Edits to a nanobody designed against Rv0028

The target was the uncharacterized protein Rv0028 from Mycobacterium tuberculosis.

Target sequence: TDANPAFDTVHPSGHILVRSCRGGYMHSVSLSEAAMETDAETLAEAILLTADVSCLKALLEVRNEIVAAGHTPSAQVPTTDDLNVAIEKLLAHQLRRRNR

Starting nanobody, numbered sequentially along the chain: EVQLVESGGGVVQPGGSLRLSCAASGFAVSKHPMYWYRQAAGIERELIASIKPDGSTKYVDSVKGRFTISRDNSENTMYLQMNSLRAEDTGLYYCAKLVDPIDPDTGRNVIYLYWGQGTLVTVSS

Predicted structure:
Amino acid sequence: TDANPAFDTVHPSGHILVRSCRGGYMHSVSLSEAAMETDAETLAEAILLTADVSCLKALLEVRNEIVAAGHTPSAQVPTTDDLNVAIEKLLAHQLRRRNR
Amino acid sequence: EVQLVESGGGVVQPGGSLRLSCAASGFAVSKHPMYWYRQAAGIERELIASIKPDGSTKYVDSVKGRFTISRDNSENTMYLQMNSLRAEDTGLYYCAKLVDPIDPDTGRNVIYLYWGQGTLVTVSS
Repeated sequence: TDANPAFDTVHPSGHILVRSCRGGYMHSVSLSEAAMETDAETLAEAILLTADVSCLKALLEVRNEIVAAGHTPSAQVPTTDDLNVAIEKLLAHQLRRRNR
Repeated sequence: EVQLVESGGGVVQPGGSLRLSCAASGFAVSKHPMYWYRQAAGIERELIASIKPDGSTKYVDSVKGRFTISRDNSENTMYLQMNSLRAEDTGLYYCAKLVDPIDPDTGRNVIYLYWGQGTLVTVSS
């Protein structure tokens, strides 16, 4: 298992990075100082959207291994379409500064 | 290796038109989703248009009907035709490509957007 793959995704702003491990478990969230200038609701959305892409990428690697071994993945294993939808949502997300 | 160079920005009156170009090298624009973003002063970058390998396009509501994304595969260049320009369209315009490299030493995979340096569009009344 160790090529120890990690599956990282960076929010379009460049201020948020989420790492997932093989199997889709979240490893860490890294925030830049500029992320802390973001409205809390928007920051939470950004983290969740970034994490969705990171996790789905990790799970697609598991799907690919199942298929390469000659098996049919269960319906619960994500597909490339699931990743593409998550990517589209992430790429359209925009951070907003805190308002008074 | 991957390079994106935007051009075509300038000063234009409201109601005018500009065509932006994004010259790419290191990959084929026809084989990857490509994006236009813009950034107005004091605001984070905003996705405004995308084109997929199959030719399908999407636009944010504020530019729908006025902007058209396209590409010329022989020139390896993506375009943004901007018509009926408004003052609020003023900003830096960036093309972007989603990249998904694998670090050969660690096997680590990183999904992120690669940006050009931007081209300035000013719509002055």

All structures and binding effects described here were computed, not measured.

Trial 1 changed K to Y at position 52, in the binder's CDR2, and predicted binding was greatly reduced. K52 had formed a salt bridge with target E88, and with tyrosine the binder could not be placed reliably. The acidic target side chain probably needed a positive partner, which tyrosine could not supply.

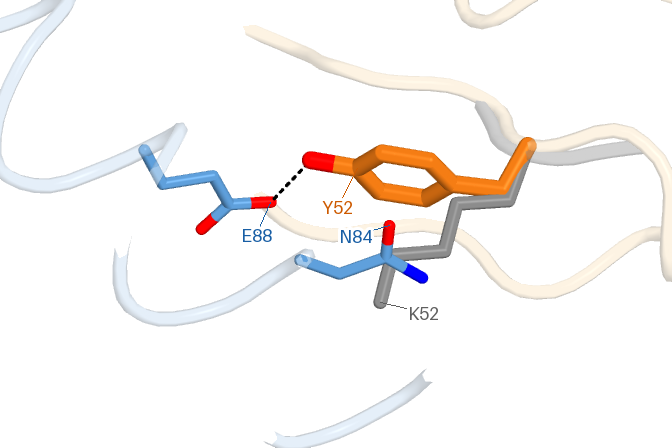
K to Y at position 52 near target N84 and E88, with the old binder laid onto the new pose (old side chain gray, new orange, target residues blue). Only one of the repeated predictions is pictured each time, with dashes for its possible hydrogen bonds; the discussion ignores those that don't recur across predictions.

In trial 2, V to N at position 110, in CDR3, was predicted to be strongly deleterious. V110 had rested against target D8, whereas N110 lay against target V10 and hydrogen-bonded to its backbone, while its own backbone bonded to target K57. The binder shifted, and framework residues Y37 and E44 lost their hydrogen bonds to target L91 and Q94. Those losses may have outweighed the new contacts.

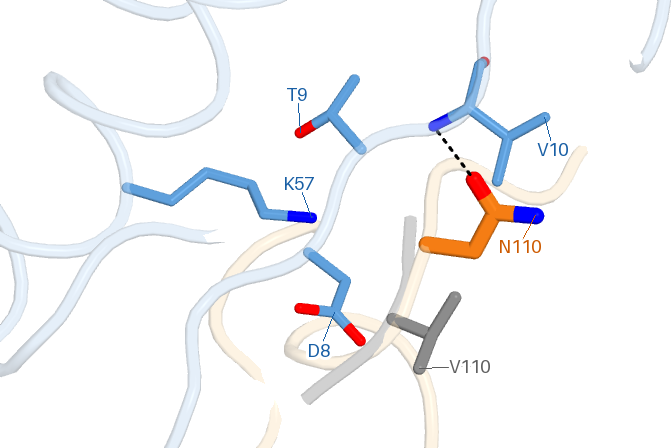
V to N at position 110, with target D8, T9, V10 and K57.

Trial 3 combined N to F at position 109, I to Y at position 111 and Y to L at position 112, all in CDR3. Predicted binding was essentially unchanged, and the edits were not kept. The loop lost its backbone pairing with target A6, D8 and V10. In a shifted pose, the F109 backbone bonded to target K57, Y111 met target V10, and L112 reached target T9, L90 and L91. This different arrangement apparently made up for the loss.

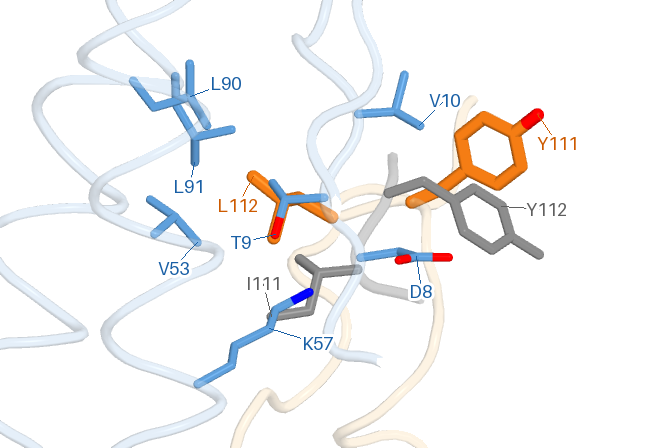
I to Y at position 111 and Y to L at position 112, with target residues including T9, V10, L90 and L91.

Trial 4 changed I to H at position 111 alone, and predicted binding was sharply reduced. I111 had paired its backbone with target D8 and V10 while its side chain lay against target T9 and K57. No dependable pose emerged with histidine, whose polar ring may have suited this site less well than a branched aliphatic group.

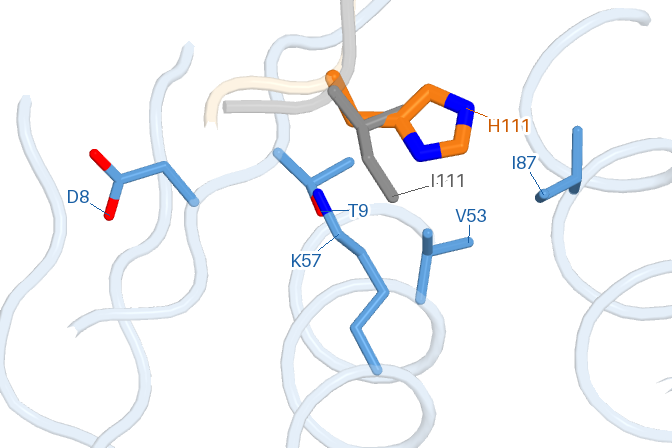
I to H at position 111, with target D8, T9, V53, K57 and I87.

Trial 5 paired K to N at position 58, in CDR2, with I to W at position 111, and was predicted to be strongly deleterious. Asparagine removed the charge behind the salt bridge from K58 to target E88, and tryptophan added considerable bulk where I111 had met target T9 and K57. The resulting pose was uncertain, and either edit could have been responsible.

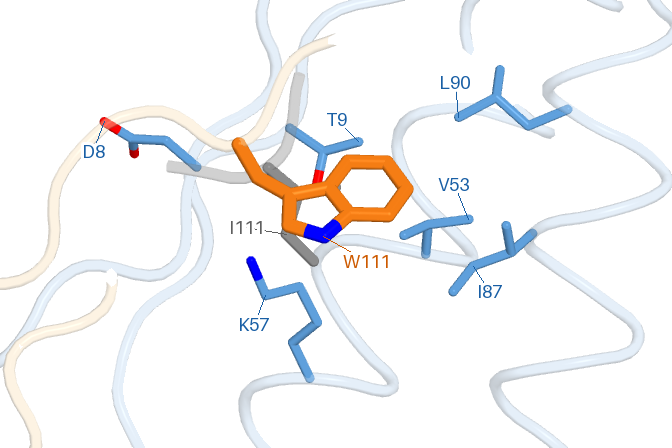
I to W at position 111, with target D8, T9, V53, K57, I87 and L90.

In trial 6, G to I at position 107 and L to F at position 113, both in CDR3, greatly reduced predicted binding. G107 had made no lasting target contact, while L113 had touched target P12 and L91. The variant had no reliable placement. Lost flexibility at the glycine and crowding by the new ring were both plausible causes.

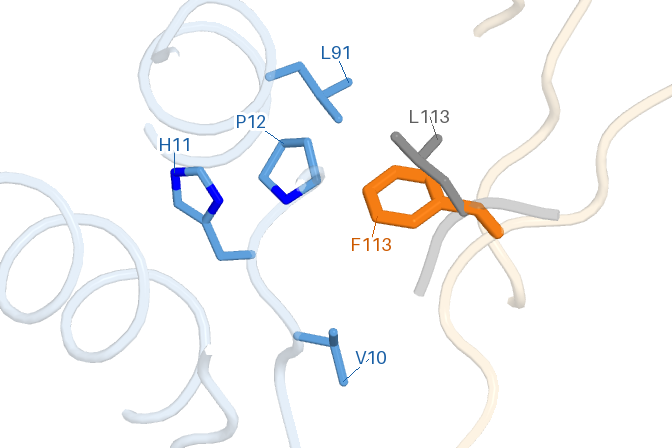
L to F at position 113, with target V10, H11, P12 and L91.

Trial 7 joined K to N at position 58 with L to Y at position 113. Predicted binding was greatly reduced. The edits removed a charged partner of target E88 and put a larger, more polar group where leucine had met the nonpolar target P12 and L91. Their effects could not be separated, and the complex was not modelled with confidence.

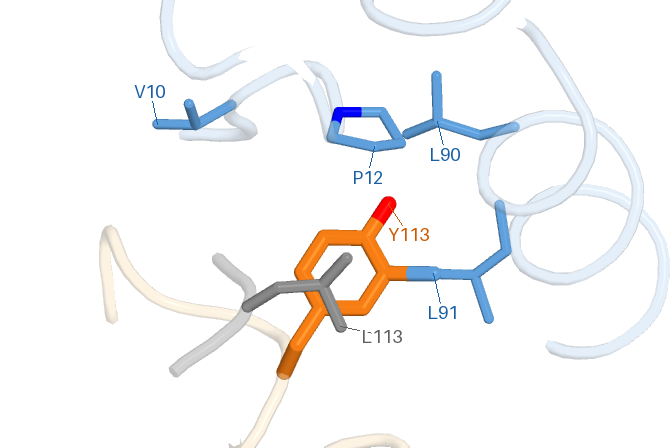
L to Y at position 113, with target V10, P12, L90 and L91.

Trial 8, G to F at position 107 alone, was predicted to be strongly deleterious. Glycine had no stable target contact to lose, yet the variant lacked a credible pose, so contacts did not explain the result. The loop may have needed glycine's small size or backbone freedom, which would also fit trial 6.

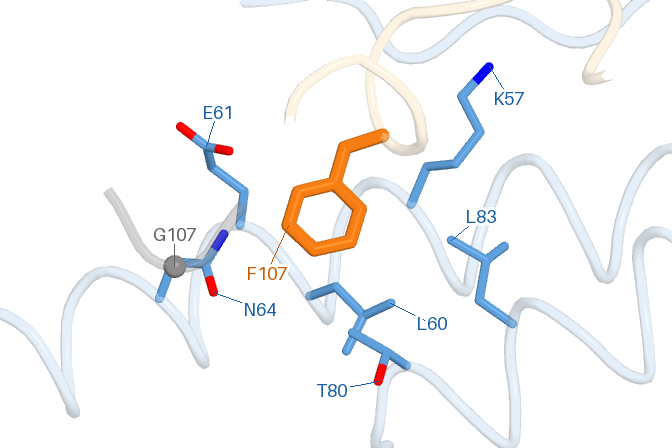
G to F at position 107, with the old binder laid onto the new pose and target K57, L60, E61, N64, T80 and L83.

Trial 9 changed Y to V at position 112, and predicted binding was greatly reduced. Both side chains touched target V10. Elsewhere, binder N109 lost its backbone hydrogen bonds to target A6 and D8, although binder E44 and D103 gained salt bridges to target R97 and R19. The small valine may have supported the loop's pairing with the target strand less well.

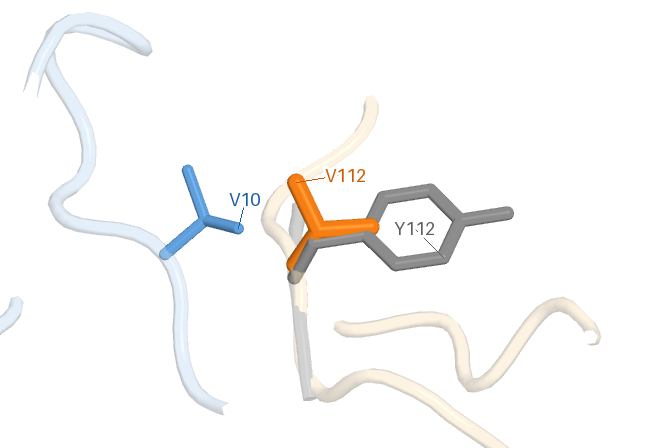
Y to V at position 112, with target V10.

In trial 10, K to S at position 31, in CDR1, together with Y to F at position 112 was predicted to be beneficial. Position 31 had no persistent target contact before or after, and F112 lay against target V10 as tyrosine had. The hydroxyl thus seemed dispensable, but the contacts did not reveal which edit helped or why. This variant replaced the starting nanobody as the best design so far.

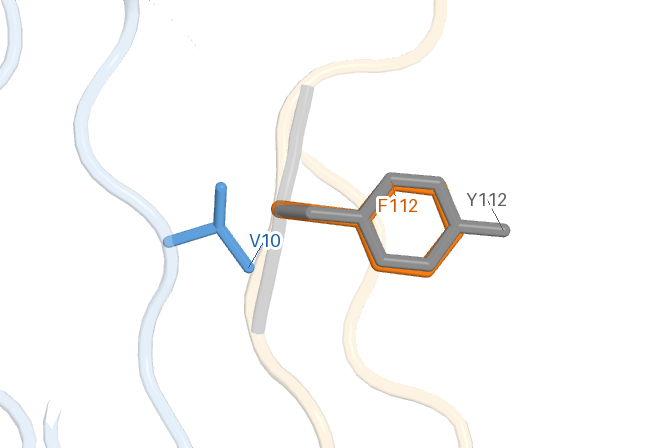
Y to F at position 112, with target V10.

Trial 11 added T to R at position 106, N to Y at position 109 and I to Y at position 111, all in CDR3. Predicted binding was sharply reduced. T106 had only grazed target D2 and P5, whereas N109 and I111 had paired with the target backbone. No trustworthy pose remained, perhaps because the large rings disturbed that pairing without the compensating rearrangement of trial 3.

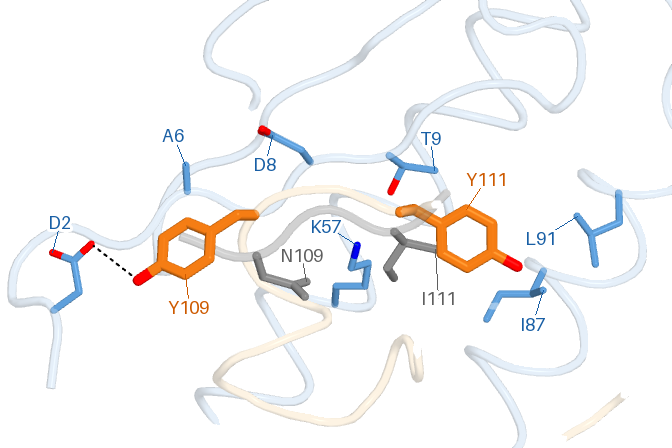
N to Y at position 109 and I to Y at position 111, with target residues including A6, D8, T9 and K57.

With N to H at position 109 in trial 12, predicted binding was slightly improved. Histidine preserved the backbone hydrogen bonds to target A6 and D8 and the packing against target F7 and K57, and it also reached target E61. That extra reach may explain the small gain, although the E61 contact did not persist in later models. The edit was carried forward.

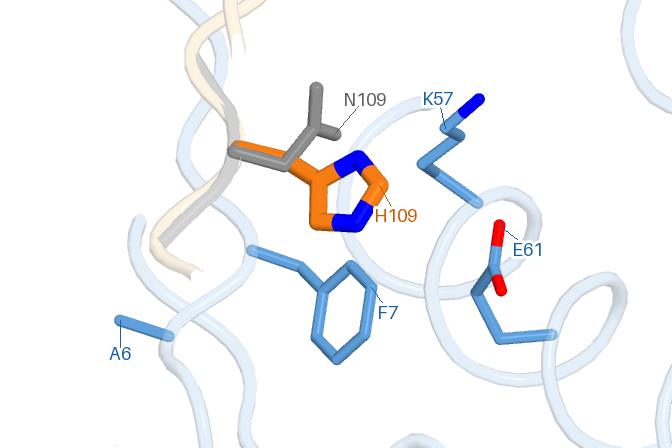
N to H at position 109, with target A6, F7, K57 and E61.

Trial 13 made the edits P to S at position 33 in CDR1, P to T at position 53 in CDR2 and P to Y at position 101 in CDR3. The set was predicted to be beneficial and was kept. None of these positions held a steady target contact before or after, but binder L47 and L98 regained packing against target L91. Replacing rigid prolines may have let the loops settle more favorably, though no single edit could be credited.

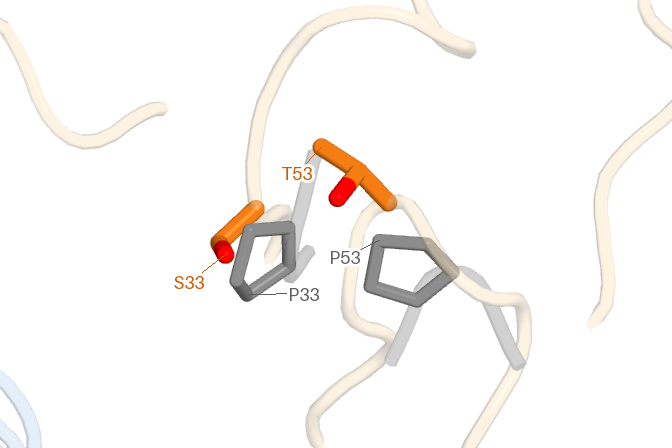
P to S at position 33 and P to T at position 53, with no target residue close enough to draw.

In trial 14, R to M at position 108 and H to F at position 109, in CDR3, greatly reduced predicted binding. R108 had formed a salt bridge with target D8, despite lying near the like-charged target R19, and H109 had paired with the backbone of target A6 and D8. The variant's placement was uncertain. Making both neighbors hydrophobic may have unsettled this polar stretch of the interface.

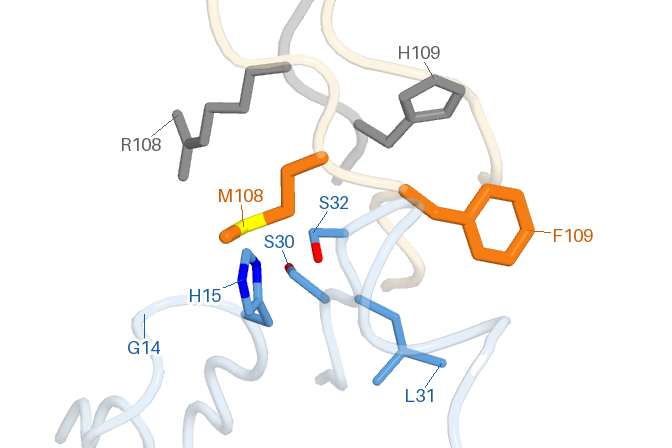
R to M at position 108 and H to F at position 109, with the old binder laid onto the new pose and target G14, H15, S30, L31 and S32.

Trial 15 combined D to N at position 100, V to L at position 110 and I to F at position 111, all in CDR3, and was predicted to be strongly deleterious. Asparagine removed the charge that had paired D100 with target K57. The other edits enlarged side chains lying against target D8 and against target T9, V53 and K57, respectively. No reliable pose was found, and both lost charge and crowding could have contributed.

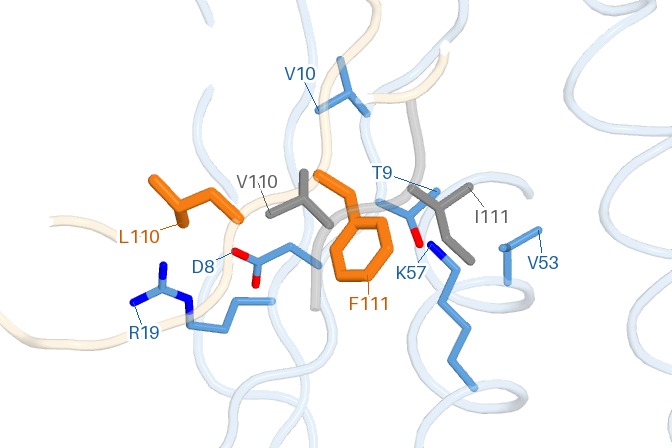
V to L at position 110 and I to F at position 111, with target D8, T9, V10, R19, V53 and K57.

Trial 16 isolated I to F at position 111, and predicted binding was reduced. Phenylalanine kept isoleucine's backbone bonds and packing and also reached target I87. However, binder L98 lost contact with target I87, binder H109 with target K57, and binder V110 with target D8. The ring appeared to fit at its neighbors' expense. The larger loss in trial 15 suggested that one or both of the other edits there had added harm.

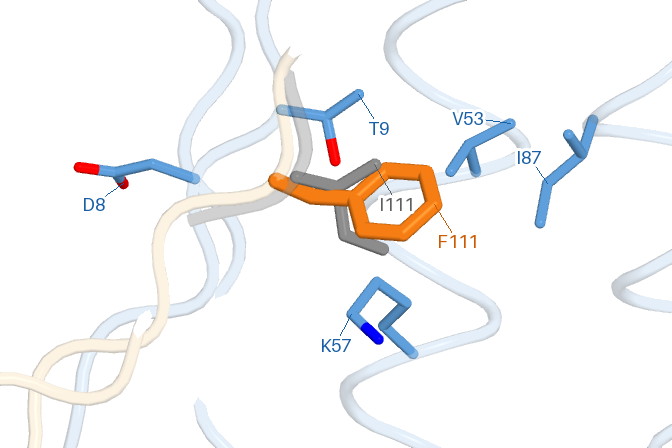
I to F at position 111, with target D8, T9, V53, K57 and I87.

In trial 17, A to T at position 28, in CDR1, was predicted to be neutral and was not kept. Neither residue engaged the target consistently. Elsewhere, binder K52 gained packing against target E88, while binder L98 and W115 lost it against target L91 and P12, with little apparent net effect.

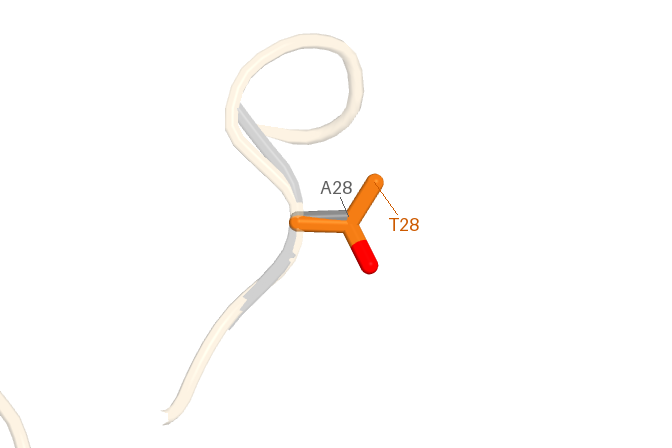
A to T at position 28, with no target residue close enough to draw.

Trial 18 changed T to R at position 106 alone, leaving predicted binding essentially unchanged. Threonine had brushed target D2 and P5, and arginine only brushed D2, as might be expected at the edge of an interface. The edit was not kept, but its neutrality pointed to the tyrosines as the likelier cause of the loss in trial 11.

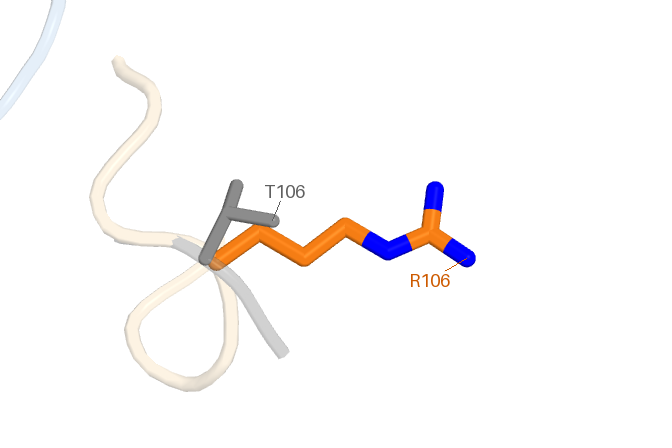
T to R at position 106, with no target residue close enough to draw.

Trial 19 combined K to R at position 52, R to L at position 108 and V to R at position 110. The set was predicted to be neutral and was not kept. R52 preserved the salt bridge to target E88. L108 lay against target A6, while R110 took over both the salt bridge to target D8 and the proximity to target R19. The positive charge had in effect moved along the loop, which probably explained the even outcome.

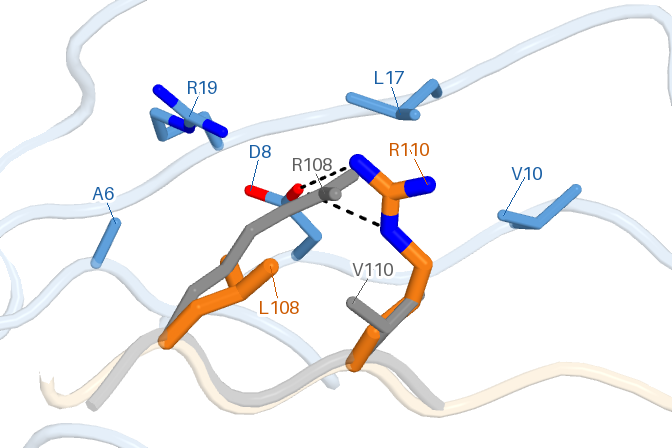
R to L at position 108 and V to R at position 110, with target A6, D8, V10, L17 and R19.

The best design overall came from trial 13, and its predicted binding was greatly improved over the start, with a confidently modelled interface. It carried K to S at position 31, P to S at position 33, P to T at position 53, P to Y at position 101, N to H at position 109 and Y to F at position 112.

Final sequence: EVQLVESGGGVVQPGGSLRLSCAASGFAVSSHSMYWYRQAAGIERELIASIKTDGSTKYVDSVKGRFTISRDNSENTMYLQMNSLRAEDTGLYYCAKLVDYIDPDTGRHVIFLYWGQGTLVTVSS

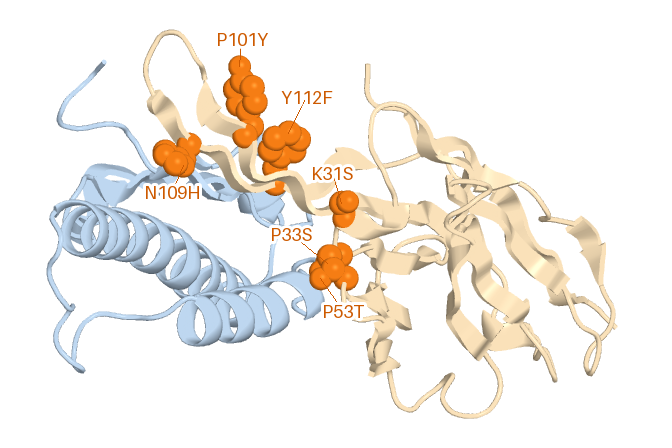
The whole final complex, with the target pale blue, the binder pale orange and side chains that differ from the start as orange spheres.

The predictions favored a binder whose CDR3 paired backbone to backbone with target A6, D8 and V10 through positions 109 and 111. Histidine was slightly preferred to asparagine at 109, and isoleucine suited 111, against target T9, V53 and K57. An aromatic ring at 112 lay against target V10, and leucine at 113 met target P12 and L91. Binder Y35, L47 and L98 also surrounded target L91, and Y37 and E44 supplied nearby hydrogen bonds, though none of these was varied.

The favored designs also matched the target's charges, with positive side chains at binder positions 52 and 58 for target E88, aspartate at 100 for target K57, and arginine at 108 or possibly 110 for target D8. The clearest predicted gains preserved this core and came from grouped edits: the proline replacements, and serine at 31 with phenylalanine at 112. The predictions disfavored tyrosine at 52, bulky replacements for glycine at 107, asparagine at 110 and valine at 112. Rings at 111 and six-membered rings at 109 were tolerated only in one combination that shifted the pose, while rings at 113 and loss of charge at 58 or 100 were suspect but were never tested alone.